# Mutations in an antibody Fv directed at a fatty acid kinase subunit A-like protein

The starting design is an antibody Fv modelled against a fatty acid kinase subunit A-like C-terminal domain-containing protein from a marine sediment metagenome. All structures and binding changes described here are computational predictions rather than experimental observations.

Target sequence: MTRAKSAVKSIEITRAVRSTQIKGLKIKKKQAIGLLDGDLVTAGDKTTDVLNQVLAKLNLDEAEVITIYQGADTKPAEAEKVSSTIREQHPQLQVEVVNGGQPHYHYIVSVE

Starting design: VH: QVQLKESGPGLVAPSQSLSITCTVSGFSLTRANVNWVRQPPGKGLEWLGMITKRGSAYYNSALKSRLSISKDNSKSQVFLKMNSLHTDDTARYYCAREWFSSPGYWGQGTTLTVSS VL: DIQMTQSPASLSASVGETVTITCRASGNIDIYVAWYQQKQGKSPQLLVYYLSNLADGVPSRFSGSGSGTQYSLKINSLQPEDFGSYYCQHLYTAHRTFGGGTKLEIK

Predicted structure:
Amino acid sequence: MTRAKSAVKSIEITRAVRSTQIKGLKIKKKQAIGLLDGDLVTAGDKTTDVLNQVLAKLNLDEAEVITIYQGADTKPAEAEKVSSTIREQHPQLQVEVVNGGQPHYHYIVSVE
Amino acid sequence: QVQLKESGPGLVAPSQSLSITCTVSGFSLTRANVNWVRQPPGKGLEWLGMITKRGSAYYNSALKSRLSISKDNSKSQVFLKMNSLHTDDTARYYCAREWFSSPGYWGQGTTLTVSS
Amino acid sequence: DIQMTQSPASLSASVGETVTITCRASGNIDIYVAWYQQKQGKSPQLLVYYLSNLADGVPSRFSGSGSGTQYSLKINSLQPEDFGSYYCQHLYTAHRTFGGGTKLEIK
């Protein structure tokens, strides 16, 4: 039971609310940031690029399902392109897109 | 130890069909994707296709009409079939296991010569 | 389909030199590029995956870089064992096209 829970990876993509520096990363207000299991791992200009950088830290060949929770501020066409790109890159994955509607987090992604 | 070994007929006549078997050990075919790549003599690498851990196959679009990739998980074997052979299909044929989406573990390859 | 145009096709260099091999993709492939080394008579070996990550056992004198459509493999301080052929490959779609290759020869 606990092993199944600990195998799930969580990705969060949002924009910084203030300028700061965390673990050597200089982050500017409104810059896109990516978290993996709660840890800030990358930042960049576009939310989709930051998402791809976080995903690249995982060996998705071993994953079964990716669930993408689209935030309230994310355009449906962008989310559709993100999901189709992941399917093309990782044809072994089941990719699900859910309208999460969450504020502030452009994407919340679970990898199982 | 992850290992892959290709075996095939060696010499085949034009217009005939090819079947090459990739036998794997050290991992389960239900856990990894396997790619097929060929290399004509003195030339570069050409990606032929892949079969995913779930059993779906994807092909080089230029060769798709002649290719079939399948597997038998219980025998740890991946099969490459190619129909309507041409002399241009003469090459060394490799299978490779993916790692971070990349063919990371390669067999030694097997040579196919297509000649009348 | 995304094409990979690799250059140069061949390159002569001496031990101790630094060389750069480039690949140009026909479309944006982001970080989804890999590099391979193939010594004569041997199978290809993965050197770099996802743009800049070195595969296990690959010396730090190898480095991958690039963005958009322009990608490079750099080899610092060439060693005798580095001579052979090099290939790039995109991983951006299921049709994982290789570049045409670069033969690196001793001068």

Numbering is sequential along each chain. The Fv sits across two target helices and the loops that follow them. VH K53 and R54 form salt bridges with target E64, while VH F100 rests against target L58 and N59. Target P91 and Q92 are surrounded by CDR-H1 and CDR-H2. The VL loops cover the helices, around target N52, A56, T85, E88 and Q89.

Each mutant is compared with the parent sequence, the best design up to that point.

## The VH loops and neighbouring CDR-L3

Together, VH F100Y, VH S101T and VL L91Y are expected to hurt binding severely. VH Y100 still lies against target L58 and N59, but the backbone hydrogen bonds from VH 100 and 101 to target N59 and D61 disappear, and VH T101 meets target H90 instead. VL 91 only grazes target Q89 with either side chain. The lost bonds may explain the decline, though no single mutation can be blamed.

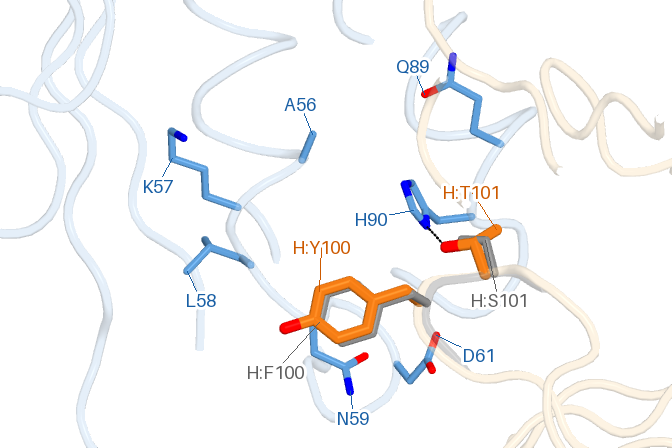
VH F100Y and S101T near target L58, N59, D61 and H90, with old side chains gray, new ones orange and target residues blue. The close-ups each come from a single predicted structure, whose polar contacts are dashed; the text follows the consensus of the predictions, so the two can differ.

The combination of VH N33R, VH Y58F and VL Y92W is also expected to hurt badly. In the parent sequence, VH N33 hydrogen-bonds to target Q92, VH Y58 contacts target P91, and VL Y92 leans on target T85. The mutant cannot be placed reliably, so crowding by the larger arginine or tryptophan is only a possibility.

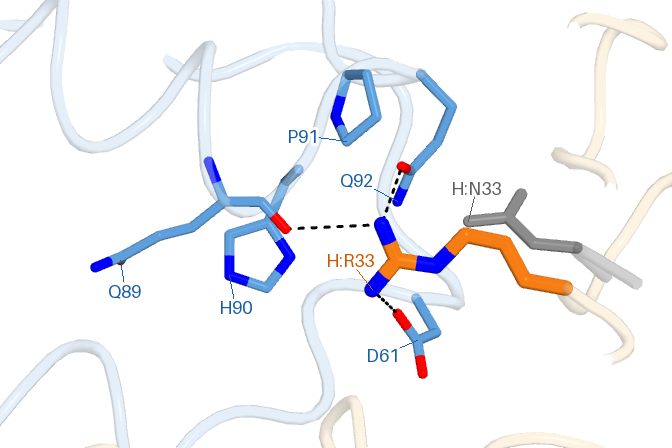
VH N33R with target H90, P91 and Q92.

## The VL face over the helices

VL Y32L is expected to leave binding about the same. Leucine gives up the tyrosine's hydrogen bond to target Q89 but keeps the side-chain contact, suggesting that the bond contributes little.

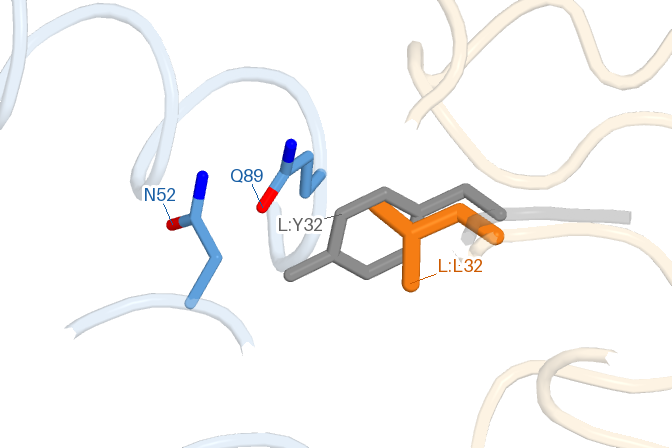
VL Y32L with target N52 and Q89.

VL A94V is expected to help. The backbone hydrogen bond to target E88 persists, and the added methyl groups reach target P91, whose nonpolar ring is a plausible partner for valine. Elsewhere, VH R54 gains contact with target Q92, while VH N33 stops packing against it, VH M50 leaves target P91, and VL Y32 loses its bond to target Q89. This mutant becomes the parent sequence.

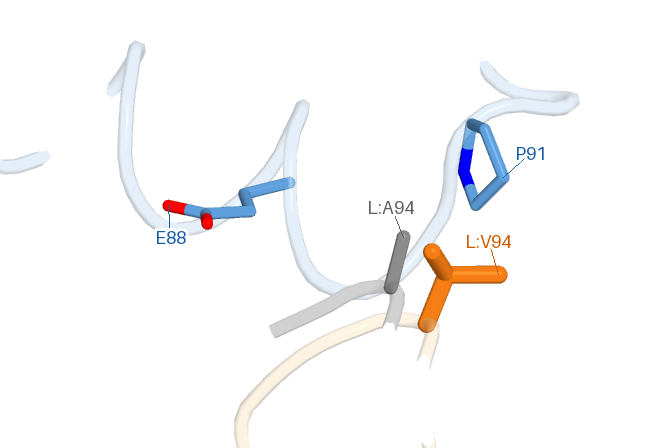
VL A94V with target E88 and P91.

Combining VH F100Y, VL D30F and VL V94A is expected to hurt. VH Y100 keeps its packing, but its backbone bond switches from target N59 to D61. VL F30 removes a negative charge near target D49, at the price of a hydrogen bond to target N52. VL A94 no longer reaches target P91, and VH R54 loses its packing on target Q92. Undoing the valine probably accounts for some of the decline.

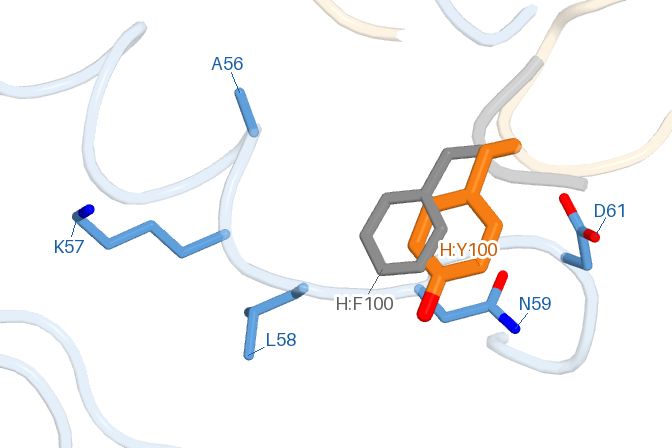
VH F100Y with target L58, N59 and D61.

With VL Y92T, little change is expected. The short threonine loses the tyrosine's contact with target T85 and only brushes target E88 and Q89. An aromatic ring therefore seems unnecessary here, and the parent sequence stays.

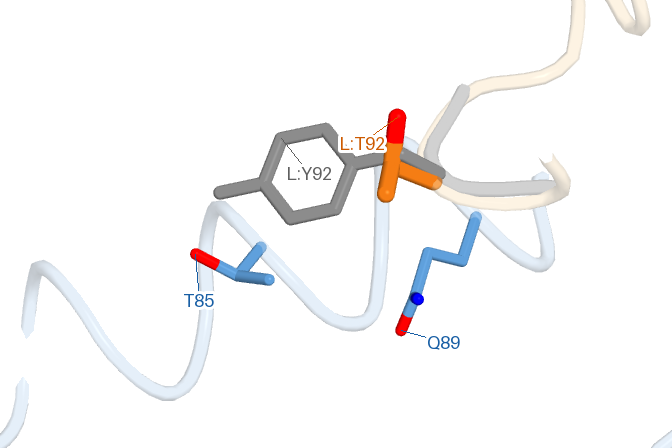
VL Y92T with target T85 and Q89.

## CDR-H2, CDR-L2 and CDR-L3

A mutant carrying VH R54Q, VL Y50D and VL T93Y is expected to hurt binding greatly. VH R54 normally pairs with target E64 and bonds to the backbone of target Q92, while VL Y50 covers target A56 and VL T93 touches target E88. Glutamine cannot form the salt bridge, and aspartate is a poor match for a methyl group. Either could matter, as could the bulk at VL 93, but no dependable pose emerges to separate them.

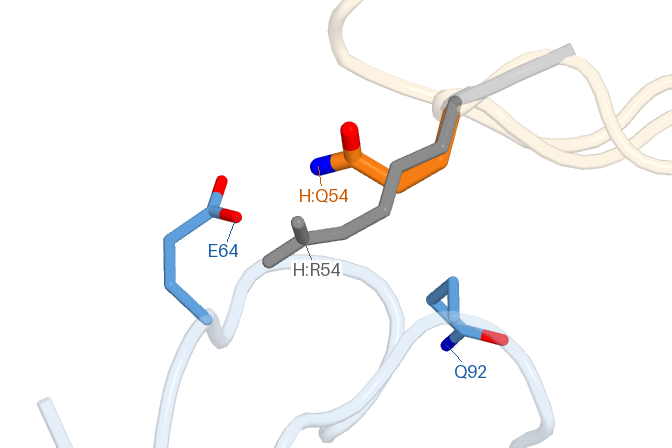
VH R54Q, laid onto the earlier design's pose, with target E64 and Q92.

VH T52L, VH Y58F and VL Y50F are jointly expected to hurt by a wide margin. The original residues contact target Q92, P91 and A56, respectively. Each replacement removes a hydroxyl, and leucine also adds bulk. The mutant's placement is uncertain, and the earlier contacts do not reveal the cause.

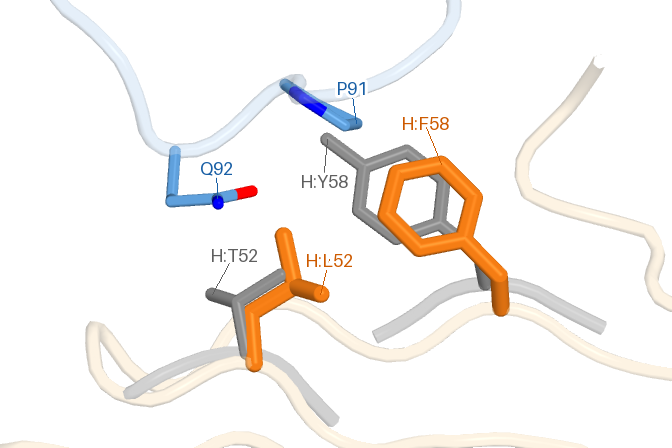
VH T52L and Y58F with target P91 and Q92.

On its own, VL T93I is expected to hurt severely. Threonine sits against target E88, whereas the isoleucine mutant has no well-defined binding mode. Both side chains are beta-branched, so the extra bulk or missing hydroxyl may be poorly tolerated beside this acidic residue.

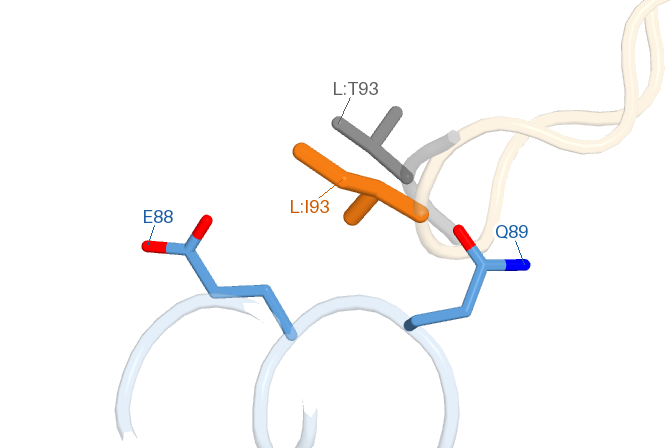
VL T93I with target E88 and Q89.

VL Y50K is expected to hurt as well. Lysine still contacts target A56, but VH R54 loses its salt bridge to target E64 and VH F100 its backbone bond to target N59. VH N33 and M50 regain their packing on target Q92 and P91, evidently without compensating. Replacing the ring with a flexible, charged chain may shift how the whole Fv sits.

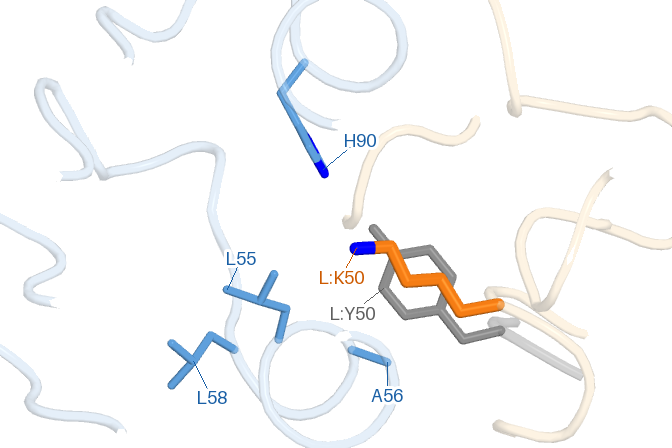
VL Y50K with target L55, A56, L58 and H90.

Introducing VH K53L, VL L91Y and VL V94A is expected to hurt heavily. VH K53 pairs with target E64 and donates hydrogen bonds to the backbone of target D61 and A63, none of which leucine can do. The mutant also gives up the valine that meets target P91 and enlarges VL 91 beside target Q89. The lysine's loss is a plausible cause, but it is not isolated and the pose is unresolved.

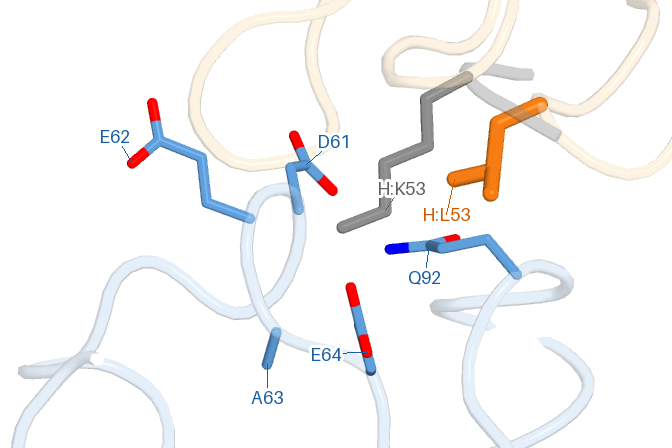
VH K53L with target D61, A63, E64 and Q92.

## CDR-L1 and the CDR3 loops

The set VL D30L, Y92M and T93S is expected to help. VL L30 barely reaches target N52, but it removes the like charge near target D49, and VL Y32 now supplies a hydrogen bond to target N52. VL M92 preserves the contact with target T85, while VL S93 only skims target E88 and Q89. Reduced repulsion may contribute, although the gain belongs to the group. All three mutations enter the parent sequence.

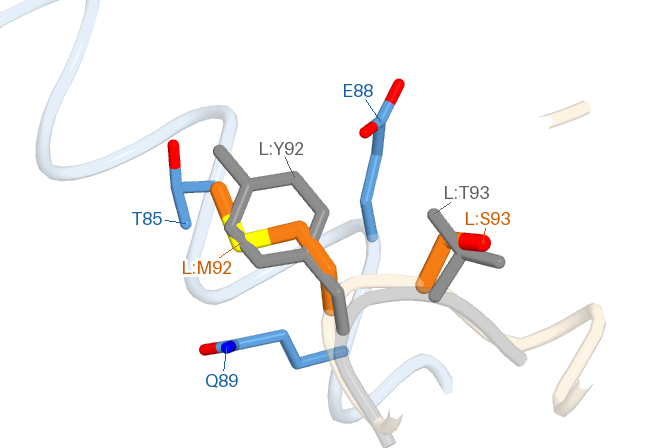
VL Y92M and T93S with target T85, E88 and Q89.

VH P103A is expected to help and is carried forward. Neither proline nor alanine makes lasting contact with the target, so the contacts do not explain the gain. Removing proline's backbone constraint might let CDR-H3 settle more favorably.

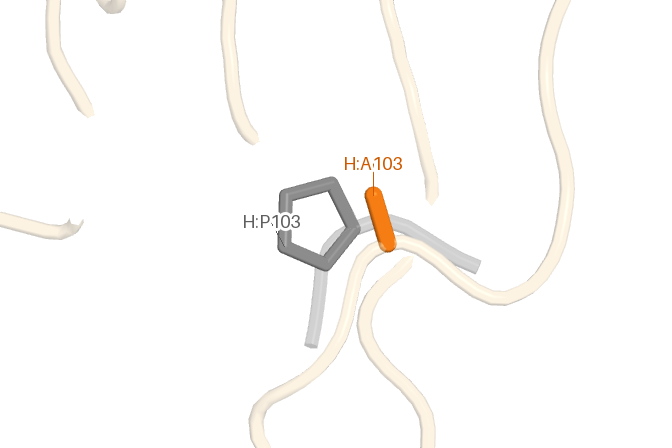
VH P103A, with no target residue close enough to be drawn.

For VH F100Y alone, the expected effect is negligible. Both rings lie against target L58 and N59, with the same backbone bonds to target N59 and D61. The hydroxyl appears tolerated, which points to the accompanying mutations in the earlier mutants that carried it. The parent sequence keeps phenylalanine.

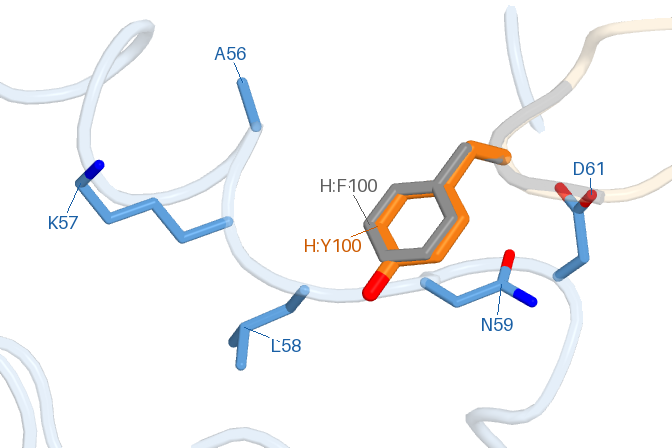
VH F100Y with target L58, N59 and D61.

Reverting with VL S93T is expected to make essentially no difference, and serine is retained. In this comparison, both small hydroxyl-bearing residues contact target E88. The earlier three-mutation gain therefore probably comes from VL 30, VL 92 or both.

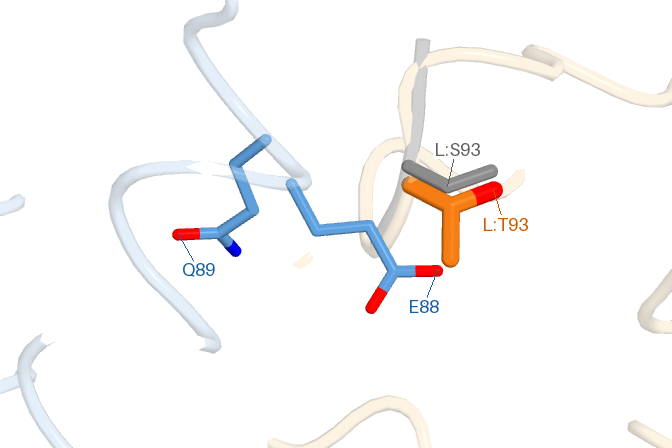
VL S93T with target E88 and Q89.

VL V94H is expected to hurt substantially. Histidine still touches target P91, but the backbone bond to target E88 breaks. VH T52 loses contact with target Q92, and VH K53 loses its bond to target A63 and its salt bridge to target E64. A new hydrogen bond from VL N53 to target K57 does not make up for this. The ring appears too large for a site that accommodates alanine and prefers valine.

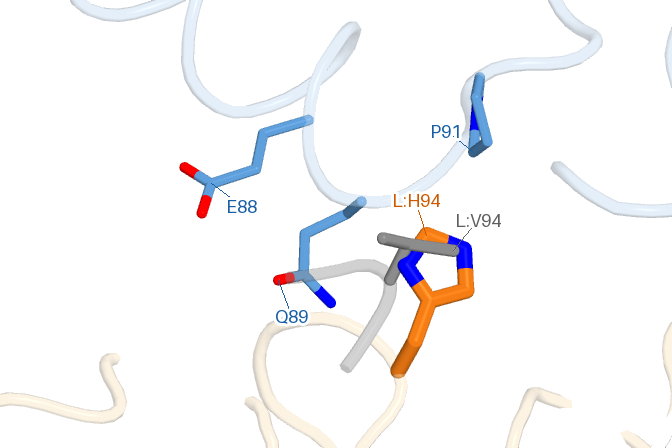
VL V94H with target E88, Q89 and P91.

## The resulting interface

The best design carries VH P103A and VL D30L, Y92M, T93S and A94V. It is predicted to bind far better than the starting design, with a confidently modelled interface.

Final design: VH: QVQLKESGPGLVAPSQSLSITCTVSGFSLTRANVNWVRQPPGKGLEWLGMITKRGSAYYNSALKSRLSISKDNSKSQVFLKMNSLHTDDTARYYCAREWFSSAGYWGQGTTLTVSS VL: DIQMTQSPASLSASVGETVTITCRASGNILIYVAWYQQKQGKSPQLLVYYLSNLADGVPSRFSGSGSGTQYSLKINSLQPEDFGSYYCQHLMSVHRTFGGGTKLEIK

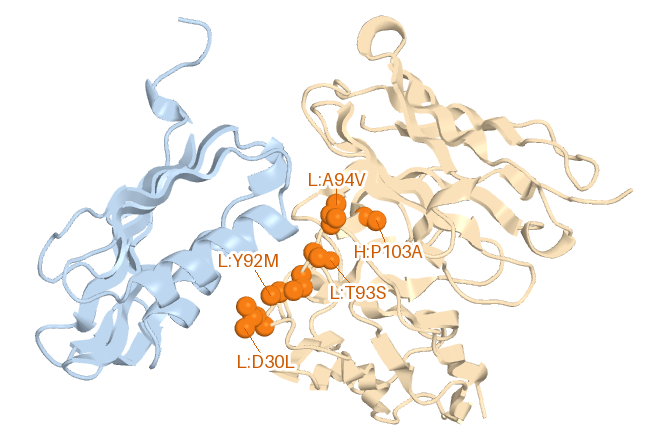
The final complex, with the target pale blue, the Fv pale orange and side chains that differ from the start as orange spheres.

The predictions favor a compact nonpolar residue at VL 94, where valine meets target P91 while keeping the backbone bond to target E88. They favor serine or threonine at VL 93, tyrosine over lysine at VL 50 against target A56, and alanine over proline at VH 103. Either phenylalanine or tyrosine suits VH 100 beside target L58 and N59. VL 32 and 92 tolerate nonaromatic replacements.

The best models also retain positive charges at VH 53 and 54 facing target E64, VH T52 and Y58 against target Q92 and P91, and CDR-H3 backbone bonds to target N59 and D61. Uncharged leucine at VL 30 may suit the vicinity of target D49. Support for these features is less direct, since it comes from combined mutations. The clearest things to avoid are histidine at VL 94, isoleucine at VL 93 and lysine at VL 50, along with changes that disturb the pairing of CDR-H2 with target E64.